# Side-chain swaps in a minibinder against a pentapeptide repeat protein

Target, a pentapeptide repeat protein from Protochlamydia: MFNSQTSRLLEMNFFKCEKTFFSANFKNCLLQYCNFLDLNMKSSSFNGSKLKDSHFTNTTLKSADFSGVDLSGAIFHNCDLCNADFSSSTQCDIDPKSNKIEKAKFSFAEASGLLHAFDITIV

Starting binder, 89 residues: LSPENLRKVRAFVEHARRVLSNPDLAPEEEREVDLGDGYKFIASPRMLTLILKFPDGGEVDISYGVKNPDSAIETMENITRQMLKSDER

In silico complex, binder last:
Amino acid sequence: MFNSQTSRLLEMNFFKCEKTFFSANFKNCLLQYCNFLDLNMKSSSFNGSKLKDSHFTNTTLKSADFSGVDLSGAIFHNCDLCNADFSSSTQCDIDPKSNKIEKAKFSFAEASGLLHAFDITIV
Amino acid sequence: LSPENLRKVRAFVEHARRVLSNPDLAPEEEREVDLGDGYKFIASPRMLTLILKFPDGGEVDISYGVKNPDSAIETMENITRQMLKSDER
Repeated sequence: MFNSQTSRLLEMNFFKCEKTFFSANFKNCLLQYCNFLDLNMKSSSFNGSKLKDSHFTNTTLKSADFSGVDLSGAIFHNCDLCNADFSSSTQCDIDPKSNKIEKAKFSFAEASGLLHAFDITIV
Repeated sequence: LSPENLRKVRAFVEHARRVLSNPDLAPEEEREVDLGDGYKFIASPRMLTLILKFPDGGEVDISYGVKNPDSAIETMENITRQMLKSDER
């Protein structure tokens, strides 16, 4: 790694008026404080990257690959995450009341983050 | 953007448009363009993919449908501009 700062995508804002979807694959990137707004990112991959304090809003992420991703501080609001893969991800704290998560993959440990939305105590 | 980074953006967009407007003439369809400073760009009409490689080994790949490669070029341009602007901070 010759310049540790060149793969960091800091404070990036991704928005699009285009109706056509695309698939993006972010490899070995730190996506810190990034915003993804009103995007169609079906089948996109973040495997091998980190999503520190990044927000996805009104974005379709059907079948997206978040496996093994550090989701620390990541927020998903009004997103379509159907069939998305969160297996082996960390810090998964996704609100199932505001996002579509049908058929998404979680390990048992990762699925516990979904319960935070319901203000319950787990013992 | 600095003038140097604006040249990187212009170079990759021009390359992408040239390659994707003539898919039969992109014989070696995954031709890599060296943008300088460790950045490399690949336009592959056969794979329907645009790839931007960063100096430290990170990369972004955009796969597009056959309908509108111009949308993929615009998206990659936007990503590249914002990334280069972030690096200048």

In the starting complex, binder strand 4 paired with a target strand through backbone hydrogen bonds to Ser23, Asn25 and Lys27. Binder helix 2 lay against target Leu9, Met12, Phe14 and Phe22.

All structures and outcomes here were computed, and none was measured. Each mutant was made from, and compared with, the best design so far, called the baseline.

## D56N + Y64H

With D56N + Y64H, the complex was predicted to be more loosely bound. Binder Asp56 had sat in a loop grazing target Asn3, Ser4, Thr6 and Ser7, while Tyr64 on strand 4 had no steady partner. The mutant could not be placed reliably, leaving the cause unclear, and was discarded.

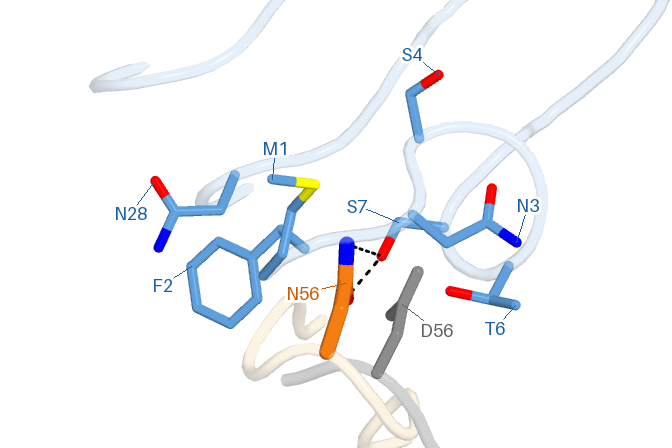
D56N near target Asn3, Ser4, Thr6 and Ser7, with the old side chain gray, the new one orange and target residues blue. Throughout, dashed lines are the polar contacts of just the one model drawn; the text counts only contacts that most of the models share.

## F12M + K67N

The F12M + K67N binder was a stronger predicted hit and became the baseline. Neither position, in helix 1 and a loop respectively, steadily touched the target before or after. Binder Asp56 now rested against target Thr6, so the benefit may have been indirect.

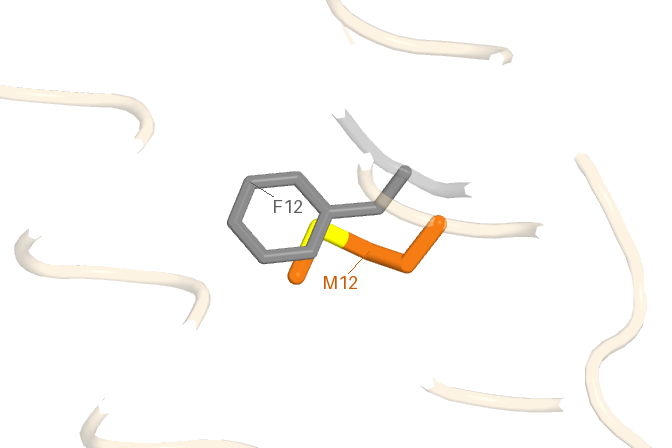
F12M, with no target residue near enough to draw.

## F54R + M83E

F54R + M83E greatly hindered predicted binding and left no dependable pose. Binder Phe54 on strand 3 had lain against target Ser7, and Met83 on helix 2 against Ser7, Arg8 and Leu9. Burying charges in place of these nonpolar groups was plausibly costly. Neither swap was kept.

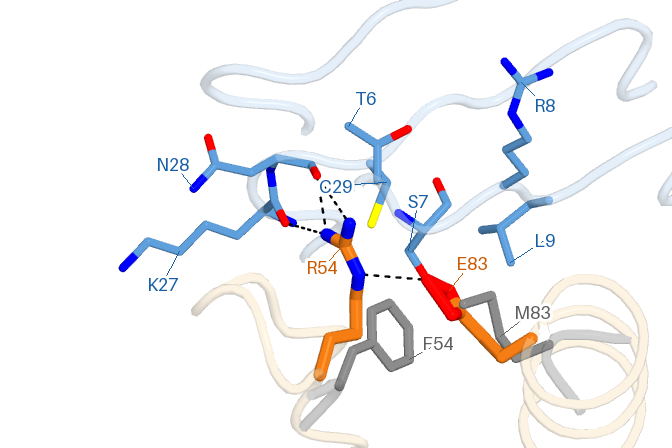
F54R and M83E near target Ser7, Arg8 and Leu9.

## D56R + V60E

D56R + V60E was computed to be highly detrimental and was dropped. Binder Asp56 had hydrogen-bonded to target Thr6 and Ser7, and Val60 on strand 4 had touched Phe26. Arginine cannot accept hydrogen bonds as aspartate does, and glutamate is a poor partner for an aromatic face. Either might explain why no convincing pose emerged.

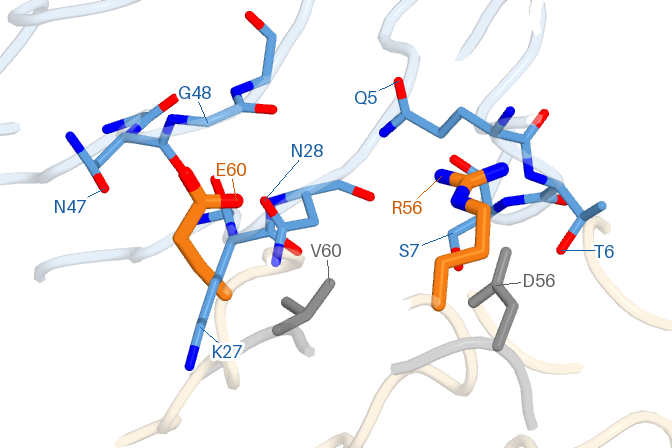
D56R and V60E, laid onto the earlier pose, near target Thr6, Ser7 and Phe26.

## E59K + Y64Q + M83G

With E59K + Y64Q + M83G, the modelled complex seemed far more loosely bound, and its pose was uncertain. Binder Glu59 on strand 4 had paired with target Lys27, which a lysine might repel. Glycine removed the side chain that had covered target Ser7, Arg8 and Leu9, whereas binder Tyr64 had only brushed target Phe22. The baseline stood.

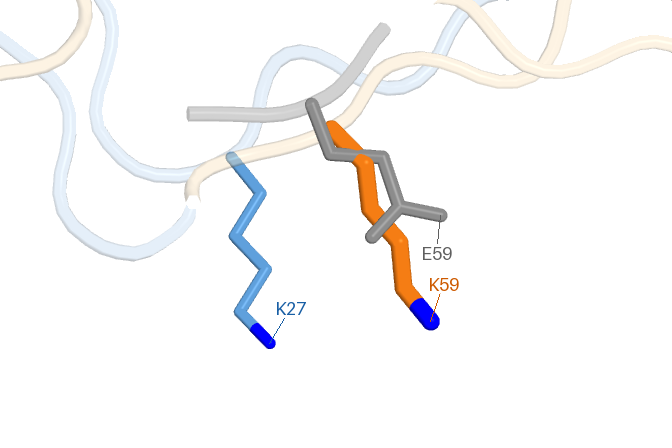
E59K, laid onto the earlier pose, beside target Lys27.

## V60H + S86Y

The V60H + S86Y binder was a much weaker predicted hit, had no reliable pose and was set aside. Histidine put a polar ring where valine had met target Phe26. Tyrosine added bulk on helix 2, where serine had just reached target Arg8. Crowding at either site was possible.

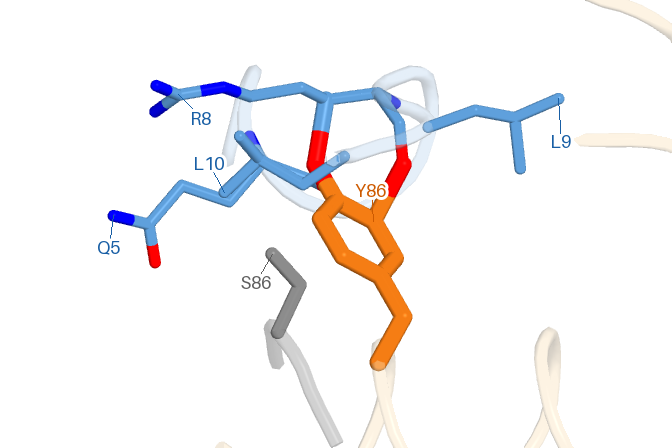
S86Y near target Arg8, Leu9 and Leu10.

## F54L + V60I

F54L + V60I hindered predicted binding and was not retained. Binder Leu54 still met target Ser7, and Ile60 reached Leu9 as well as Phe26. The pose moved, adding a salt bridge from binder Glu59 to target Lys27 and a hydrogen bond from binder Gln82 to the target's Asn13 backbone. These gains did not explain the decline.

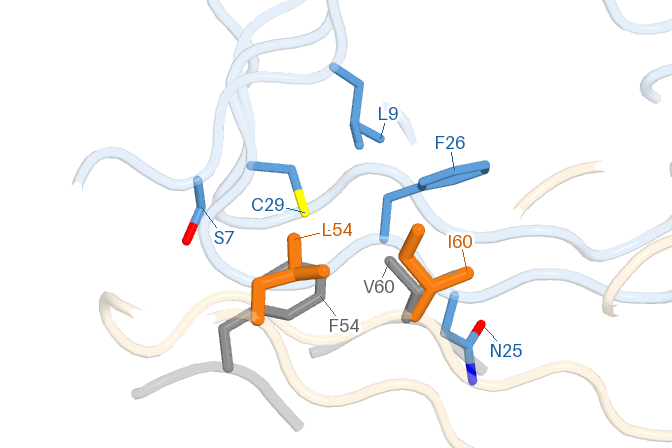
F54L and V60I near target Ser7, Leu9 and Phe26.

## S63E + Q82F

S63E + Q82F was predicted to be strongly detrimental, gave no trustworthy pose and was rejected. Binder Ser63 had paired with target Ser23 through its backbone, a bond glutamate could in principle keep. Gln82 on helix 2 had touched target Leu9 and Met12 and hydrogen-bonded to the Leu10 backbone. A phenylalanine side chain cannot form that bond, which may have contributed.

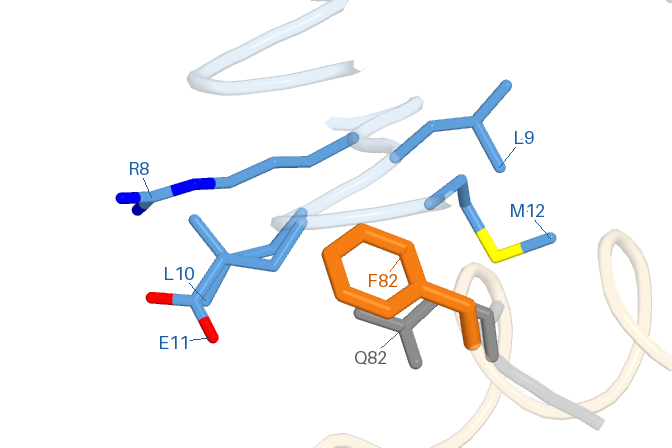
Q82F, laid onto the earlier pose, near target Leu9, Leu10 and Met12.

## D56N + M83F

With D56N + M83F, the complex was expected to be much more loosely bound, so the baseline remained. In a shifted pose, binder Asn56 only skimmed target Thr6 and Ser7, without aspartate's hydrogen bonds. Binder Phe83 kept target Arg8 but lost Ser7 and Leu9, perhaps because a rigid ring followed this surface less well than flexible methionine.

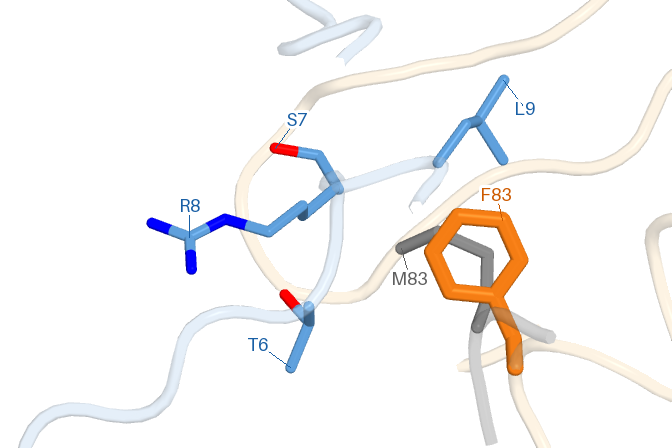
M83F near target Ser7, Arg8 and Leu9.

## Y64H

The binder with Y64H alone was a weaker predicted hit and was not adopted. Histidine settled against target Phe22, which tyrosine had scarcely reached. The closer contact offered no explanation for the loss.

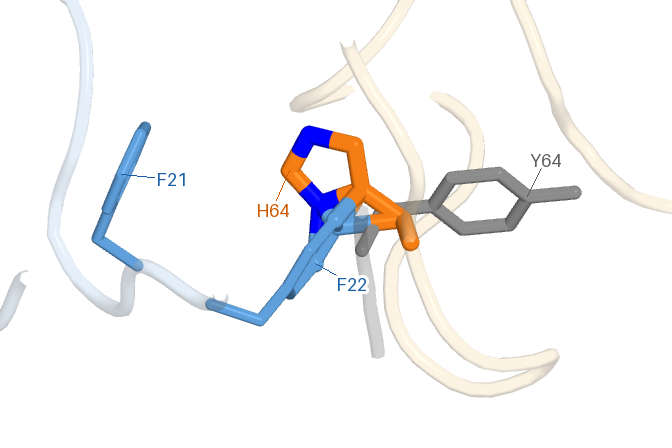
Y64H beside target Phe21 and Phe22.

## I62L

I62L was about neutral for predicted binding, and the baseline kept isoleucine. This strand 4 residue had grazed target Ser23, whereas leucine lay against Phe22 and Ala24. The pose shifted, also bringing binder Thr75 onto target Phe22. The site apparently tolerated either aliphatic shape.

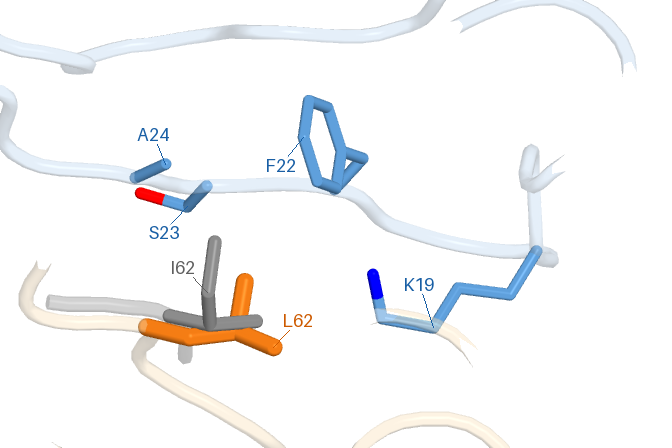
I62L near target Phe22, Ser23 and Ala24.

## N5S + H15L + Y64H

N5S + H15L + Y64H was computed to be beneficial and became the baseline. Binder His64 again met target Phe22. In the shifted pose, binder Gly65 extended the backbone pairing to target Phe21, Met47 lay against that same residue, and Ile62 reached target Phe14. Binder Asp56 lost its hydrogen bonds to target Ser7 and its packing on Thr6.

Since Y64H alone had fared worse, one or both helix 1 swaps evidently made the difference. Neither steadily touched the target, suggesting an effect on the binder's shape or placement.

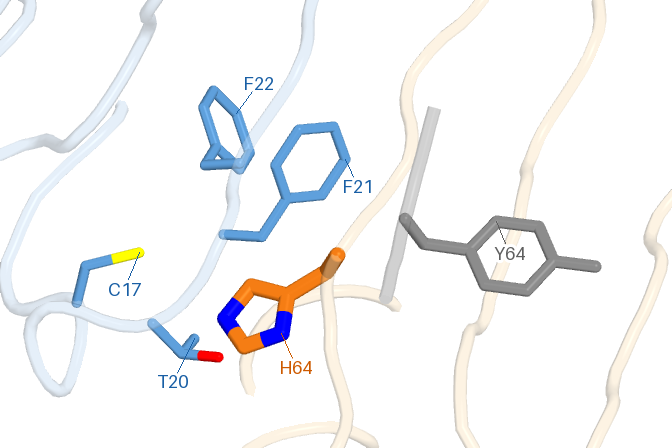
Y64H near target Thr20, Phe21 and Phe22.

## E59M

With E59M, the predicted complex seemed far more loosely bound, and the swap was dropped. Methionine kept the backbone bond to target Lys27 and packed against it, but offered no opposing charge. The pose moved, and although binder Asp56 regained target Ser7, binder Met47 and Gly65 lost target Phe21, and Ile62 lost Phe14.

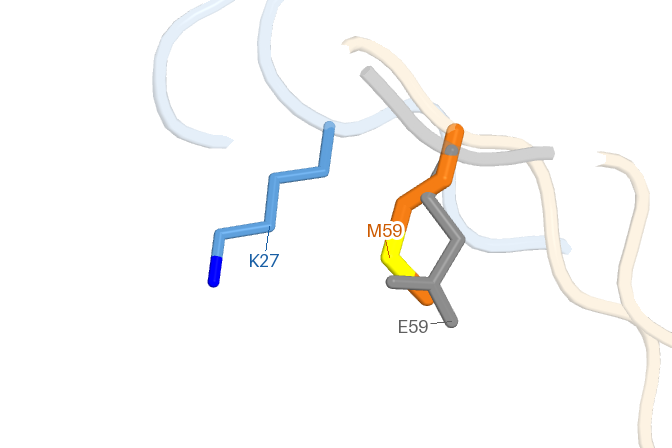
E59M beside target Lys27.

## L6E + R18A + S71T

The L6E + R18A + S71T binder was a far weaker predicted hit and was discarded. Positions 6 and 18 in helix 1 had no steady target partners. On helix 2, Ser71 had hydrogen-bonded to target Glu18, while threonine touched Thr20 instead. Binder Phe54 gained target Leu9, but the links from Met47, Gly65 and Ile62 to target Phe21 and Phe14 again vanished. No single swap could be blamed.

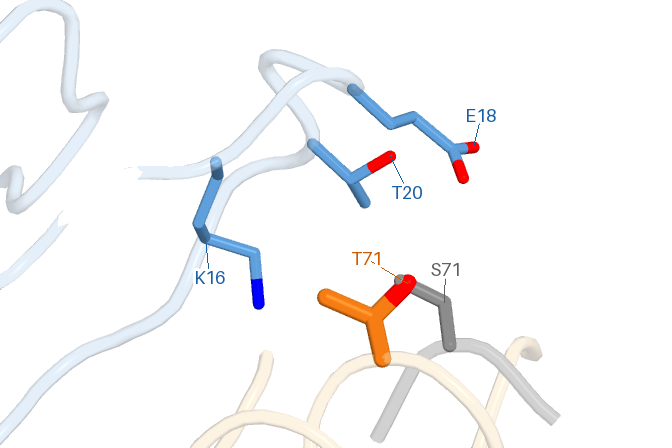
S71T, with the old binder laid onto the new pose, near target Lys16, Glu18 and Thr20.

## I79M

I79M left predicted binding about the same and was not carried forward. Both side chains reached from helix 2 to target Phe14 and Phe22, suggesting that either could cover those rings. Binder Asp56 recovered hydrogen bonds to target Ser7, while Ile62 lost target Ala24.

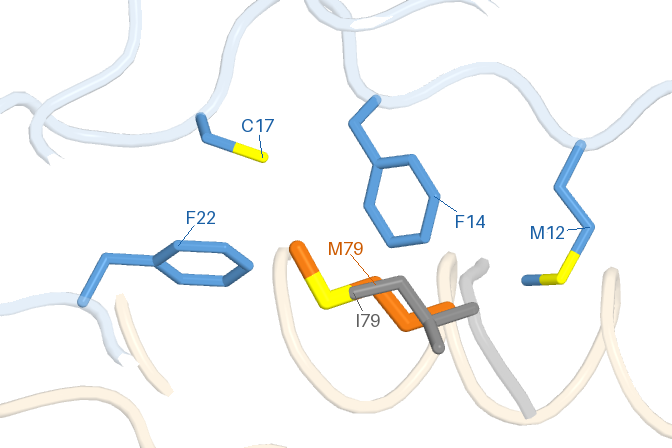
I79M near target Met12, Phe14 and Phe22.

## D56Q + V60Y

D56Q + V60Y was predicted to be detrimental, leaving the baseline unchanged. Binder Gln56 touched target Ser4, where aspartate had lacked a steady partner in this baseline. Binder Tyr60 met target Leu9 as well as Phe26, and Asp61 gained a hydrogen bond to target Asn25. As with F54L + V60I, added contacts failed to account for the result.

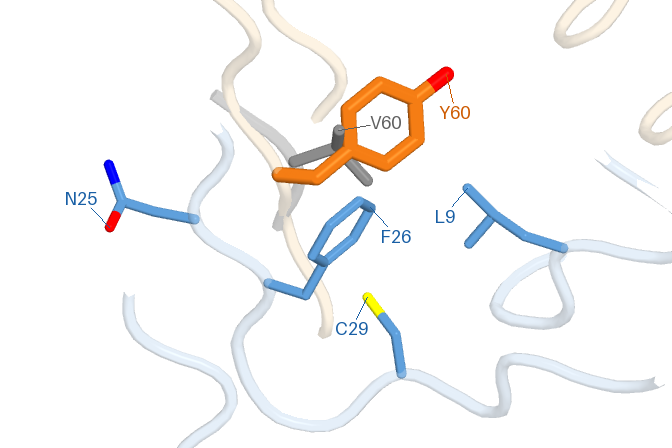
V60Y near target Leu9, Asn25 and Phe26.

## E59Y

With E59Y, the modelled complex seemed much more loosely bound, and glutamate was retained. Like methionine, tyrosine packed against target Lys27 and kept the backbone bond, yet the pose shifted. Despite gains elsewhere, including binder Ile79 on target Met12, the Met47, Gly65 and Ile62 contacts with target Phe21 and Phe14 were lost. Together, these swaps suggested that negative charge near Lys27 mattered, even though this baseline showed no steady salt bridge.

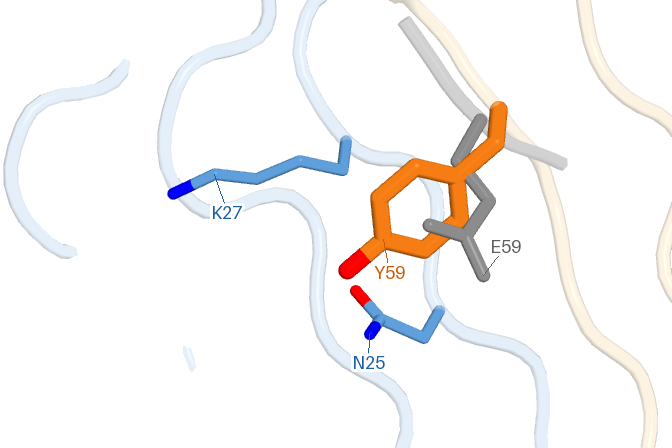
E59Y near target Asn25 and Lys27.

## L52R

The L52R binder was a stronger predicted hit and became the baseline. Leucine on strand 3 had made no steady contact, and arginine only brushed target Ser4. Nearby, however, binder Phe54 and Asp56 gained target Thr6, and Pro55 gained Gln5. The long, polar side chain may have helped this region settle against the target's polar N-terminal loop.

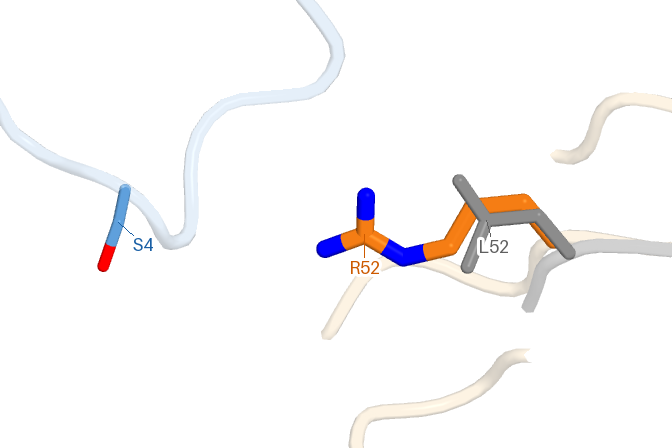
L52R near target Ser4.

## F54V + S63P + R89L

F54V + S63P + R89L greatly hindered predicted binding and was rejected. The smaller binder Val54 lost target Thr6 and Ser7, and neighbouring Pro55 and Asp56 lost loop contacts too. Binder Pro63, lacking an amide hydrogen, touched target Ser23 without the backbone bond. At the binder's C terminus, leucine gave up arginine's contacts with target Arg8 and Leu10 and its salt bridge to Glu11. Any of these losses could have contributed.

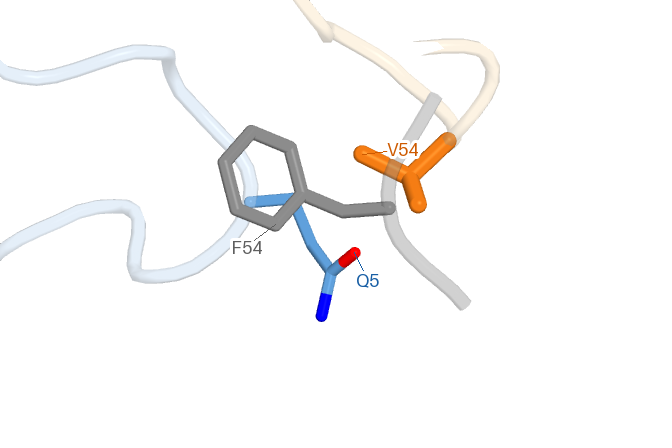
F54V, with the old binder laid onto the new pose, near target Gln5.

## The resulting design

The best design carried N5S + F12M + H15L + L52R + Y64H + K67N. It was predicted to bind far better than the starting binder, with a confidently modelled interface.

Final binder: LSPESLRKVRAMVELARRVLSNPDLAPEEEREVDLGDGYKFIASPRMLTLIRKFPDGGEVDISHGVNNPDSAIETMENITRQMLKSDER

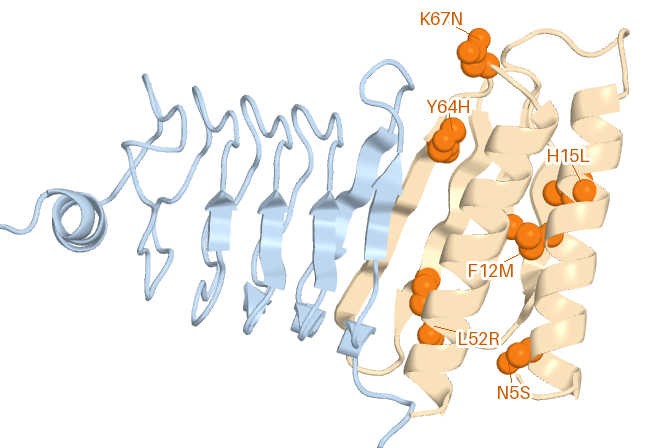
The final complex, with the target pale blue, the binder pale orange and side chains that differ from the start as orange spheres.

## What the predictions favor

The predictions favor an unbroken strand pairing, with binder positions 59, 61, 63 and 65 bonded to target Lys27, Asn25, Ser23 and Phe21. Proline is a likely liability along this edge. Position 59 has the clearest preference, with glutamate far ahead of methionine or tyrosine.

Beside that strand, the target's nonpolar surface appears to suit moderately sized hydrophobic residues: Val60 against Phe26, isoleucine or leucine at 62 and isoleucine or methionine at 79 against Phe22 and its neighbours, Met83 against Leu9 and Met12, and Met47 against Phe21.

Along target residues 4 to 13, the favored binder offers Arg52, aromatic Phe54, and polar partners in Asp56, Gln82, Ser86 and Arg89. Apart from L52R, swaps here came only in combinations, so these preferences are less certain.

With the same caution, the predictions discourage charge or a different side-chain size at binder positions 54, 60 and 83. They also argue against judging a swap by its own contacts, since the retained swaps lay at the margin of the interface or away from it.